Scientist: How does an antibody grip a surface where oily side chains lie among arginines and exposed backbone? The target is an antitoxin Xre/MbcA/ParS-like toxin-binding domain-containing protein from Bacteroidota.

Its sequence: MIKLEQYYPGDEEWTAFSTLYRSMPQLAVLTELKNRFLDESLVYVIVGIVGDAALAWAERKIPALDHLRPVDCVGNTGLERRLKTMLMRMG

The starting antibody Fv: VH: EVQLVQSGAEVKKPGASVKVSCKASGYTFTDYVMHWVRQAPGQGLEWIGYIRPGTGRPTYRRKFQGRVTMTADTSTSTVYMELSSLRSEDTAVYYCARGPSYDETTWALDYWGQGTLVTVSS VL: DVQVTQSPSSLSASVGDRVTITCRSSQSSRNRTFPNVLSWYLHKPGKAPQLLIYEVSNRASGVPDRFSGSGSGTDFTLTISSLQPEDFATYYCQQWEKGSATFGQGTKVEIK

Backbone model:
């Protein structure tokens, strides 16, 4: 089984990718997600890809995250890189 | 069971537009992207683009940029693809296909609609 | 854009034959965000395409074990170990890049 953080392309690549989502429409769930994630760039990307379901999605166990919840990745650099890699693959 | 049901065949003249629908059932519509792929007679499969139904945001192959519009109606679980300024080379069978979910590890087009023949002729 | 080339374009085979189809990407896996995310599809005239293999080597649900996929980097292979009557079709590989899909040109497998 491939661990997605092994494919993390680097912080410069993440920054470029996440910048595409800063101008996306803001949804009501944004404030609550900012309370759950320390890195605001993650919040913008999650809301931009998932939309209105983002809060519920952040609490679901995700097979691509080795069955962790997105919120469980907070505070761990390796797990945050796993989450970022998954999001960059979603496009 | 997952099903994608497309609208019926269309005959159009050059310069017209066509709008093909794809109604989804059997899964959470907004969890998956929807792709459009076509096959012209004697040709292979050609990717057109996709839409994220949950956000309404489309992404188009550069070749179709400016001529294609994809939309989604979450109340009816239906996606639409409209192709404008039709030419004879746009004659093809058009397919919708369910793409990856943000929940899954399967990066594939796992379920396909039955196809819609669009014929562009004088 | 990534280009994906299949080989051969067509082949003739008999029931029971081993068939090998290759797929080559113009872009190295080292330069891509989505390494090893390649799928194979079967397509018969008048029917919708059917997913066979995802992520290089994983069979989709209900796909017989005579179908296998392998490869890495830029070179990928679909193998049918013992061709059956229902396997005469056109086969496509498809690579992902940042949510976008690129199909190979197809390989037609015909009855000899």
């Amino acid at each position: 089984m491939i661990k997605l953080e092994q494919y993390y392309p680097g912080d410069e690549e993440w920054t470029a990718f996440s910048t595409l989502y800063r101008s996306m429409p803001q949804l009501a769930v944004l404030t609550e997600l900012k309370n759950r994630f320390l890195d605001e760039s993650l919040v913008y990307v999650i809301v931009g890809i998932v939309g209105d379901a983002a809060l519920a999605w952040a609490e679901r166990k995700i097979p691509a995250l080795d069955h962790l919840r997105p919120v469980d990745c907070v505070g761990n650099t390796g797990l945050e890189r796993r989450l970022k890699t998954m999001l960059m693959r979603m496009g | 069971e997952v099903q994608l049901v497309q609208s019926g065949a269309e005959v159009k003249k050059p310069g017209a537009s066509v709008k093909v629908s794809c109604k989804a059932s059997g899964y959470t519509f907004t969890d998956y992207v929807m792709h459009w792929v076509r096959q012209a007679p004697g040709q292979g499969l050609e990717w057109i683009g996709y839409i994220r139904p949950g956000t309404g945001r489309p992404t188009y192959r550069r070749k179709f940029q400016g001529r294609v519009t994809m939309t989604a109606d979450t109340s009816t679980s239906t996606v639409y693809m409209e192709l404008s300024s039709l030419r004879s080379e746009d004659t093809a069978v058009y397919y919708c296909a369910r793409g990856p979910s943000y929940d899954e590890t399967t990066w594939a087009l796992d379920y396909w609609g039955q196809g819609t023949l669009v014929t562009v002729s004088s | 854009d990534v280009q994906v080339t299949q080989s051969p374009s067509s082949l003739s085979a008999s029931v029971g034959d081993r068939v090998t189809i290759t797929c080559r990407s113009s872009q190295s896996s080292r330069n891509r965000t989505f390494p090893n995310v390649l799928s194979w599809y079967l397509h018969k005239p008048g029917k919708a395409p059917q997913l066979l293999i995802y992520e290089v080597s994983n069979r989709a649900s209900g796909v017989p074990d005579r179908f296998s996929g392998s490869g890495s980097g830029t070179d990928f292979t679909l193998t049918i170990s013992s061709l059956q009557p229902e396997d005469f079709a056109t086969y496509y590989c498809q690579q992902w890049e940042k949510g976008s899909a690129t199909f190979g040109q197809g390989t037609k497998v015909e009855i000899k």

Colleague: It has to cover nonpolar patches while giving buried polar groups partners. All structures and outcomes here are model predictions, with no assay behind them. Numbering runs sequentially along each chain.

Scientist: Would light-chain p.Thr33Gln/p.Phe34Tyr make the binder better?

Colleague: Probably not; predicted binding looks unchanged. In CDR-L1, Gln33 loses threonine's glancing contact with target Arg89, while Tyr34 rests against that arginine as phenylalanine does. The start remains the current lead.

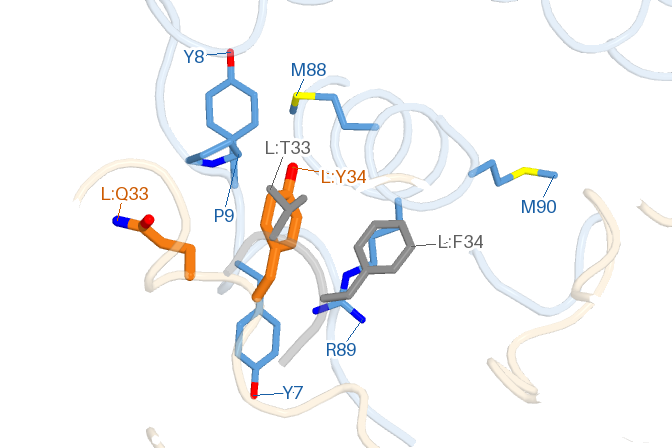
Light-chain p.Thr33Gln/p.Phe34Tyr near target Pro9 and Arg89, with old side chains gray, new ones orange and target residues blue. Dashes in these pictures mark polar contacts in a single prediction; the discussion ignores those that don't recur across predictions.

Scientist: Is heavy-chain p.Thr55Leu/p.Thr105Glu likely to hurt the interaction?

Colleague: Yes, it is predicted to hurt badly. In the current lead, Thr55 of CDR-H2 skims target residues Val47 to Gly51, and Thr105 of CDR-H3 meets target Pro63 and Ala64. Larger side chains may not fit, but the variant cannot be placed reliably.

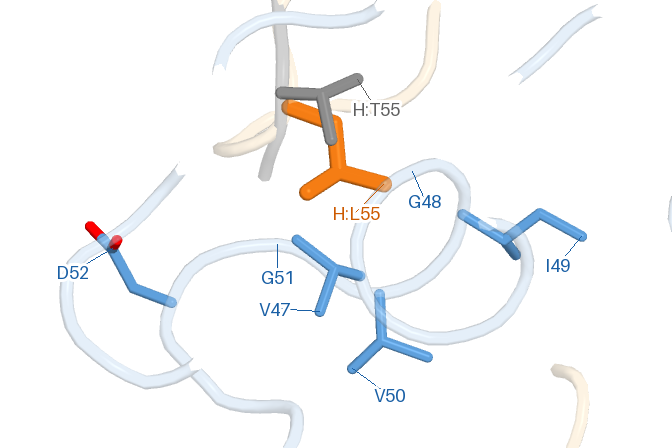
Heavy-chain p.Thr55Leu, overlaid on the earlier pose, beside target Val47 to Asp52.

Scientist: What's heavy-chain p.Arg57Ile likely to do to binding?

Colleague: Diminish it, the prediction says. Arg57 reaches from CDR-H2 to target Met24. Short, branched isoleucine may lack that reach, though its pose is uncertain.

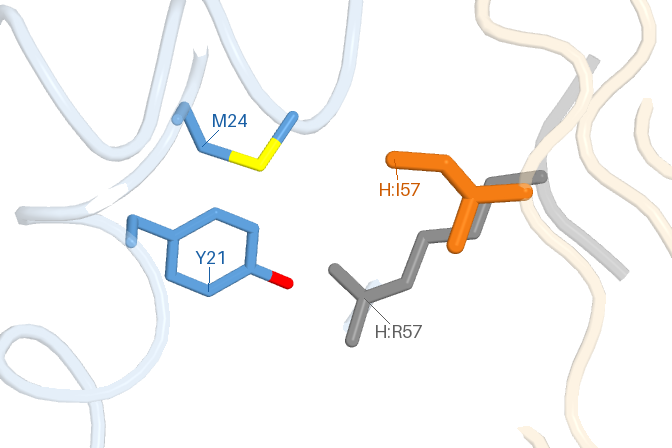
Heavy-chain p.Arg57Ile with target Tyr21 and Met24.

Scientist: Is binding preserved, improved or reduced following heavy-chain p.Arg52Val?

Colleague: Greatly reduced, as modelled. Arg52, also in CDR-H2, lies against target Ile49 and hydrogen-bonds to the target's Met90 backbone. Valine's side chain cannot donate that bond, which may be why no dependable pose emerges.

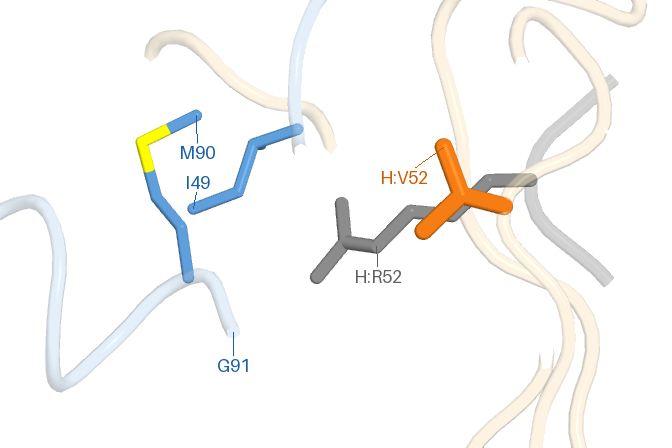
Heavy-chain p.Arg52Val with target Ile49, Met90 and Gly91.

Scientist: Does heavy-chain p.Thr55Ser/p.Tyr102Phe render the binder less effective?

Colleague: No; it is predicted to be about equally effective. Ser55 gains a hydrogen bond to the target's Gly48 backbone. In CDR-H3, Tyr102 contacts target Val50, Trp57 and Met90; phenylalanine adds target Ile49 and Met86 but loses a backbone hydrogen bond to Trp57. Gains and losses may cancel.

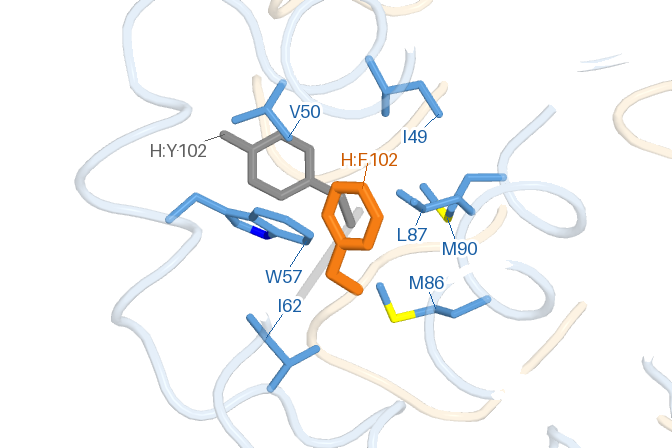
Heavy-chain p.Tyr102Phe among target Val50, Trp57, Met86 and Met90.

Scientist: Is heavy-chain p.Arg52Thr with light-chain p.Thr33Trp/p.Pro35Val expected to increase affinity?

Colleague: No; a large decrease is expected, with no trustworthy pose. Losing Arg52 could suffice, but the design also puts a bulky ring at position 33 and removes Pro35, which rests on target Tyr7.

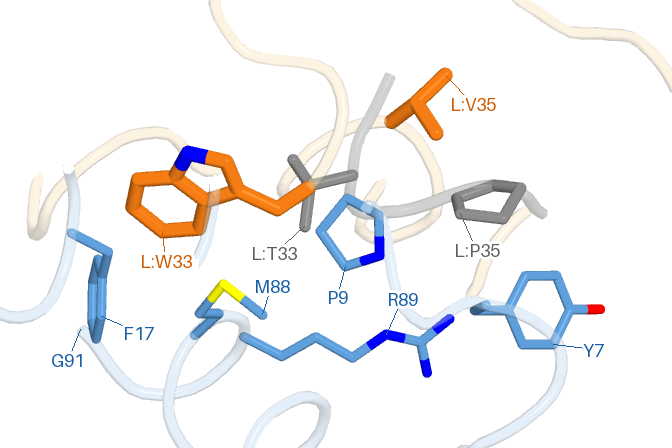
Light-chain p.Thr33Trp/p.Pro35Val near target Tyr7, Pro9 and Arg89.

Scientist: Would heavy-chain p.Arg52Glu/p.Asp103Leu with light-chain p.Thr33Ile make it better?

Colleague: Probably not; the prediction is far worse. The charge at position 52 reverses, and Asp103's salt bridge to target Arg60 becomes impossible. With the placement unresolved, the replacements' effects cannot be separated.

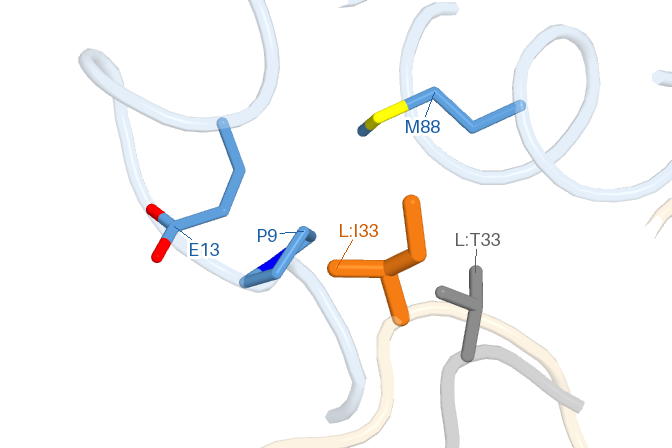
Light-chain p.Thr33Ile, overlaid on the earlier pose, near target Pro9, Glu13 and Met88.

Scientist: Could light-chain p.Thr33Val hurt the interaction?

Colleague: No, the modelled interaction stays about as strong. Where threonine only grazes target Arg89, valine nestles against target Pro9, Met88 and Arg89, and its backbone hydrogen-bonds to that arginine. The added contacts bring no clear benefit, so the start remains the current lead.

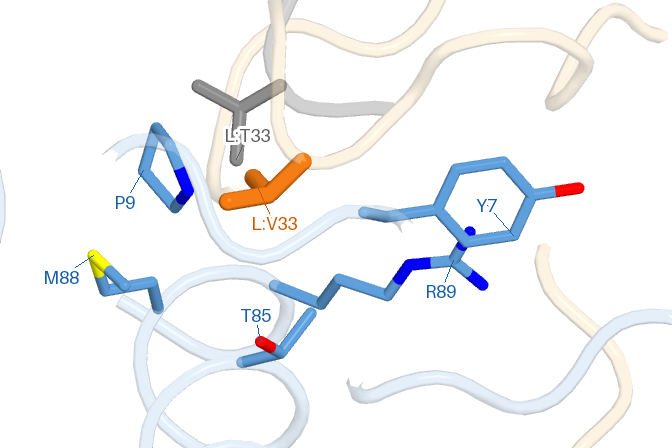
Light-chain p.Thr33Val with target Pro9, Met88 and Arg89.

Scientist: What's heavy-chain p.Asp31Leu/p.Arg52Leu/p.Tyr102Lys likely to do?

Colleague: Sharply diminish predicted binding, leaving no convincing pose. Asp31 of CDR-H1 only brushes target Arg60. Likelier causes are the loss of Arg52 and a lysine charge where tyrosine meets nonpolar groups.

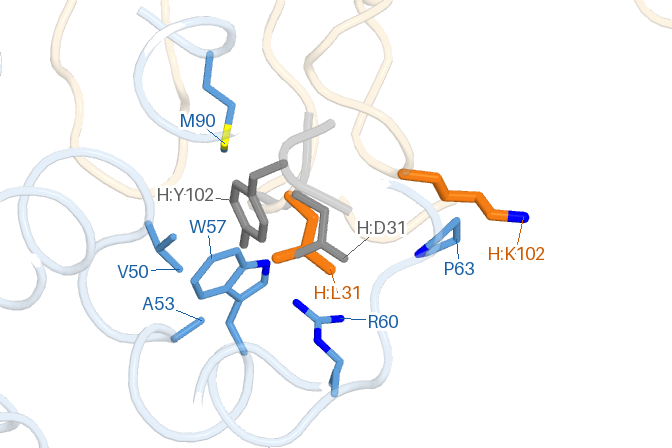
Heavy-chain p.Asp31Leu/p.Tyr102Lys, overlaid on the earlier pose, near target Val50, Trp57 and Arg60.

Scientist: Is binding preserved, improved or reduced after heavy-chain p.Asp103Val with light-chain p.Thr33Tyr?

Colleague: Preserved, by prediction. Val103 trades the salt bridge to target Arg60 for contact with target Pro63 and a backbone-to-backbone hydrogen bond with target Ala64. Tyr33 meets target Pro9, and light-chain Glu55 pairs with target Arg89. These may compensate, but the design is not kept.

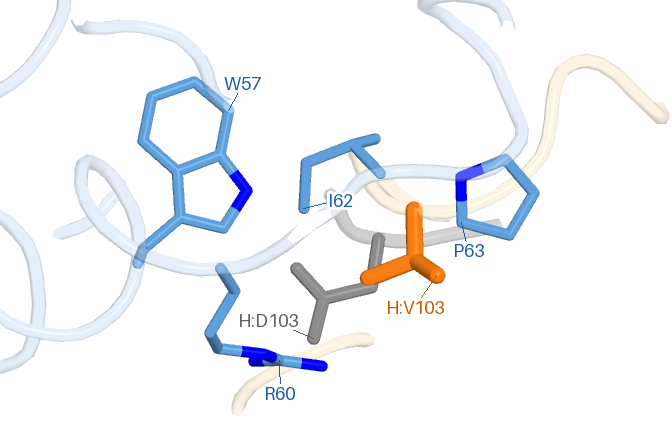
Heavy-chain p.Asp103Val with target Arg60 and Pro63.

Scientist: Does heavy-chain p.Tyr102Leu make the binder less effective?

Colleague: No, far more effective in the prediction, and it becomes the current lead. Leucine keeps tyrosine's contacts with target Val50, Trp57 and Met90, including the backbone hydrogen bond. Heavy-chain Thr105 now touches target Arg89, while heavy-chain Trp107 exchanges packing against that arginine for a hydrogen bond to its backbone. Perhaps leucine lets CDR-H3 settle better; its own contacts don't explain the gain.

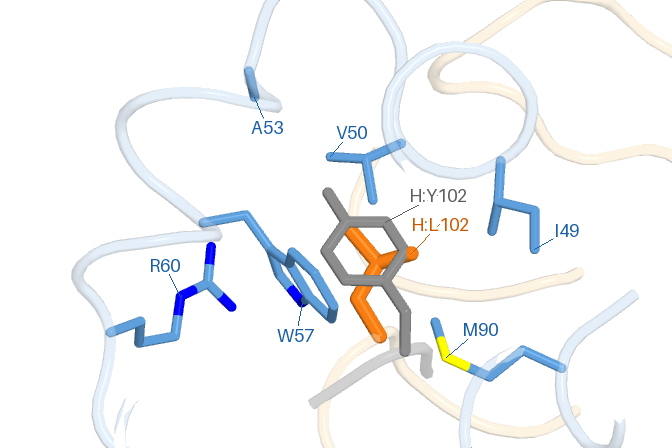
Heavy-chain p.Tyr102Leu among target Val50, Trp57 and Met90.

Scientist: Is heavy-chain p.Gly54Ala/p.Leu102Ile with light-chain p.Thr33Val expected to raise affinity?

Colleague: No; a large drop is expected. Ile102 holds target Trp57 but loses Val50 and Met90, and heavy-chain Asp31 loses the salt bridge it makes to target Arg60 in the current lead. Ala54 merely skims the target, like glycine, and Val33 packs as it did earlier. Isoleucine's branching near the backbone may fit poorly, though that replacement is not isolated.

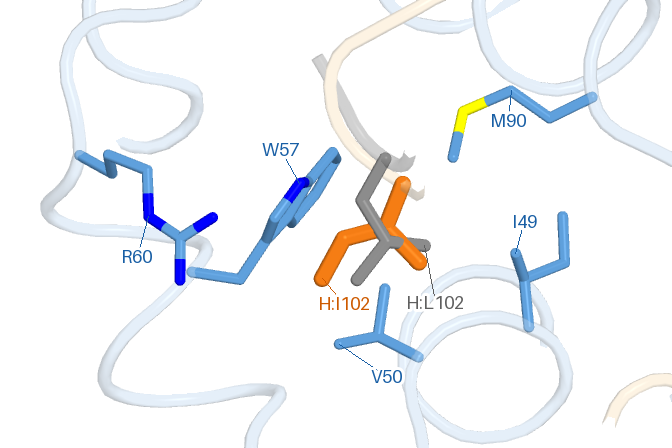
Heavy-chain p.Leu102Ile with target Val50, Trp57 and Met90.

Scientist: Would heavy-chain p.Gly54Tyr/p.Leu102Tyr/p.Thr105Ser improve the binder?

Colleague: Probably not; computed binding looks far worse. Tyr54 gains packing against target Val50 and Asp52, hydrogen-bonding to the latter. However, Tyr102 misses target Met90, Ser105 gives up threonine's packing against target Met86 and Arg89, and light-chain Thr33 loses its current backbone bond to Arg89. A looser CDR-H3 may outweigh the gain.

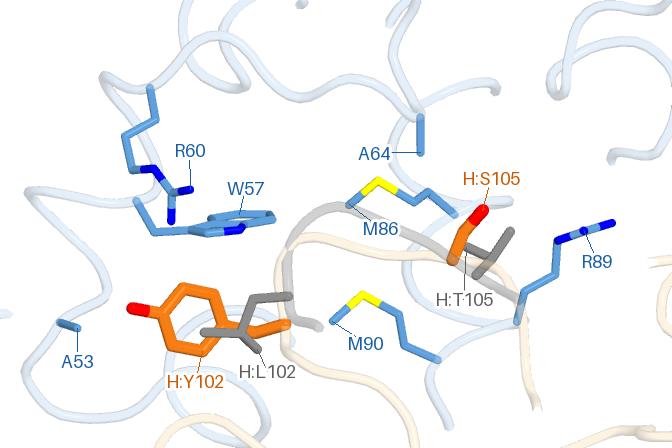
Heavy-chain p.Leu102Tyr/p.Thr105Ser near target Trp57, Met86, Arg89 and Met90.

Scientist: Is heavy-chain p.Arg52Phe with light-chain p.Phe34Met likely to hurt?

Colleague: Yes, weaker binding is predicted. Phe52 touches target Ile49 and Met90 without arginine's hydrogen bond, while Met34 stays against target Arg89. Hydrogen bonds appear elsewhere, but heavy-chain Leu102 stops packing against target Trp57, and heavy-chain Trp107 loses its hold on target Arg89 and Met90. Nonpolar bulk seems an incomplete substitute for arginine.

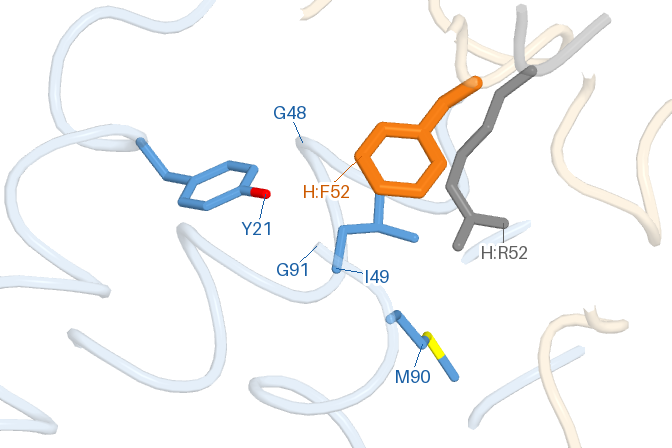
Heavy-chain p.Arg52Phe with target Ile49 and Met90.

Scientist: What's light-chain p.Thr33Asp/p.Phe34Met likely to do?

Colleague: Lower the predicted affinity. Asp33 loses the backbone bond to target Arg89 and scarcely reaches target Tyr7. Met34 retains contact with Arg89, and heavy-chain Thr105 gains a hydrogen bond to it. A carboxylate may suit this partly nonpolar patch poorly, although methionine could share the blame.

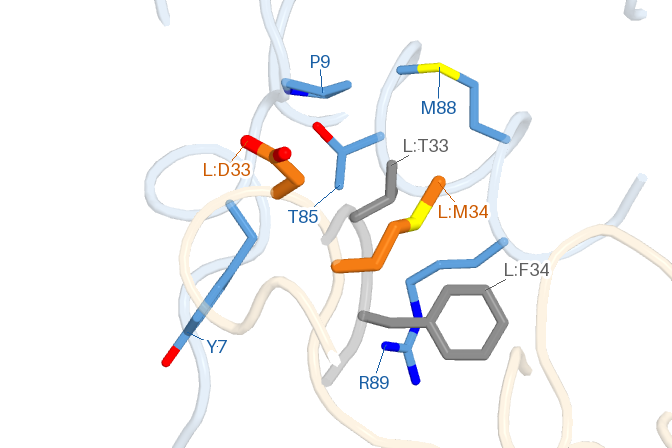
Light-chain p.Thr33Asp/p.Phe34Met near target Tyr7, Pro9 and Arg89.

Scientist: Is binding preserved, improved or reduced with heavy-chain p.Thr105Gly?

Colleague: Much reduced, as computed. Packing against target Met86 and Arg89 gives way to a faint touch on target Ala64, and light-chain Thr33 loses its bond to Arg89. Threonine probably both fills space and restrains the loop.

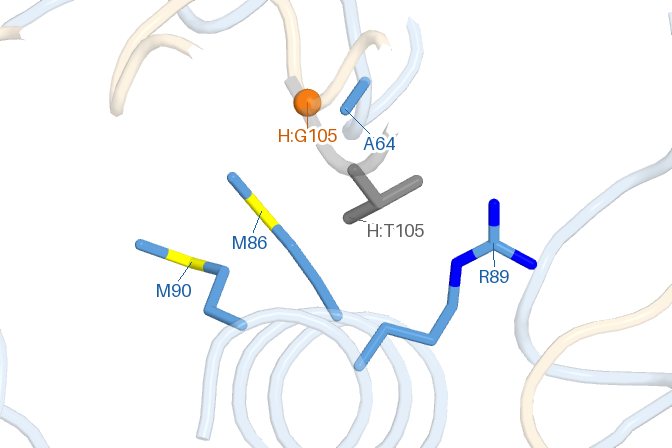
Heavy-chain p.Thr105Gly with target Ala64, Met86 and Arg89.

Scientist: Does light-chain p.Thr33Val/p.Val37Asp render it less effective?

Colleague: No, it is predicted to be more effective, and becomes the current lead. Val33 keeps the backbone bond and adds packing against target Pro9, Met88 and Arg89. Position 37 has no lasting target contact before or after. Since Val33 alone is neutral in the starting design, neither replacement can take sole credit.

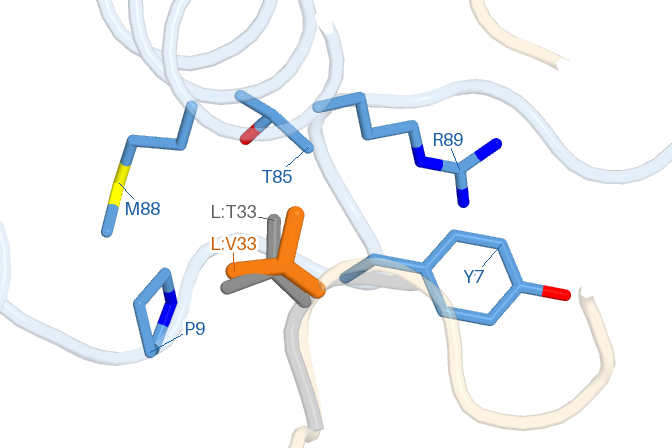
Light-chain p.Thr33Val beside target Pro9, Met88 and Arg89.

Scientist: Is light-chain p.Pro35Ile/p.Trp96Lys/p.Lys98Ile expected to increase affinity?

Colleague: Yes, an increase is expected, and all three are kept. Ile35 retains target Tyr7, adds target Ile2, and bonds through its backbone to target Arg89. Two previously unengaged CDR-L3 positions join in: Lys96 hydrogen-bonds to the target's Gly91 backbone, and Ile98 covers target Phe17 and Met88.

Heavy-chain Arg57 and Thr105 gain hydrogen bonds to target Leu20 and Arg89, respectively. Together, these gains apparently outweigh heavy-chain Asp31 losing its salt bridge and heavy-chain Leu102 its packing against target Trp57 and Met90.

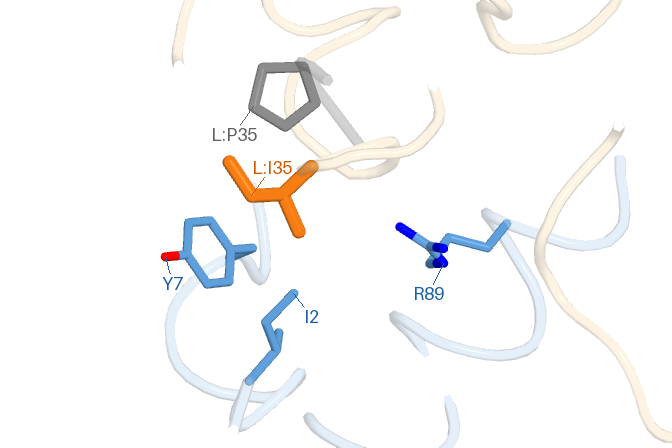
Light-chain p.Pro35Ile with target Ile2, Tyr7 and Arg89.

Scientist: Which design comes out best overall?

Colleague: That one, with far better predicted binding than the start. It carries heavy-chain p.Tyr102Leu and light-chain p.Thr33Val/p.Pro35Ile/p.Val37Asp/p.Trp96Lys/p.Lys98Ile, and its interface is modelled with confidence.

Its sequence: VH: EVQLVQSGAEVKKPGASVKVSCKASGYTFTDYVMHWVRQAPGQGLEWIGYIRPGTGRPTYRRKFQGRVTMTADTSTSTVYMELSSLRSEDTAVYYCARGPSLDETTWALDYWGQGTLVTVSS VL: DVQVTQSPSSLSASVGDRVTITCRSSQSSRNRVFINDLSWYLHKPGKAPQLLIYEVSNRASGVPDRFSGSGSGTDFTLTISSLQPEDFATYYCQQKEIGSATFGQGTKVEIK

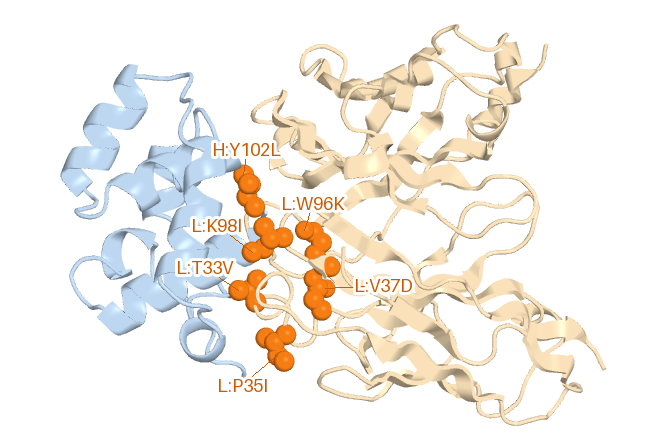
The whole final complex, target pale blue and binder pale orange, with side chains that differ from the start as orange spheres.

Scientist: So what does this target want from a binder?

Colleague: The predictions favor hydrogen bonds to the target's last residues, Arg89 to Gly91, flanked by nonpolar packing. On the heavy chain, that means Arg52 and Trp107 bonding to target backbone, threonine filling position 105, long Arg57, and leucine at 102 against target Val50. Heavy-chain Asp103 pairs with target Arg60, though that bridge looks replaceable.

On the light chain, they favor nonpolar Val33, Phe34, Ile35 and Ile98, with Lys96 as a hydrogen-bond donor, although support for these comes from combined replacements. They disfavor replacing heavy-chain Arg52, shortening heavy-chain Arg57 to isoleucine or stripping heavy-chain Thr105 to glycine. Less certainly, they argue against lysine or isoleucine at heavy-chain 102 and aspartate at light-chain 33.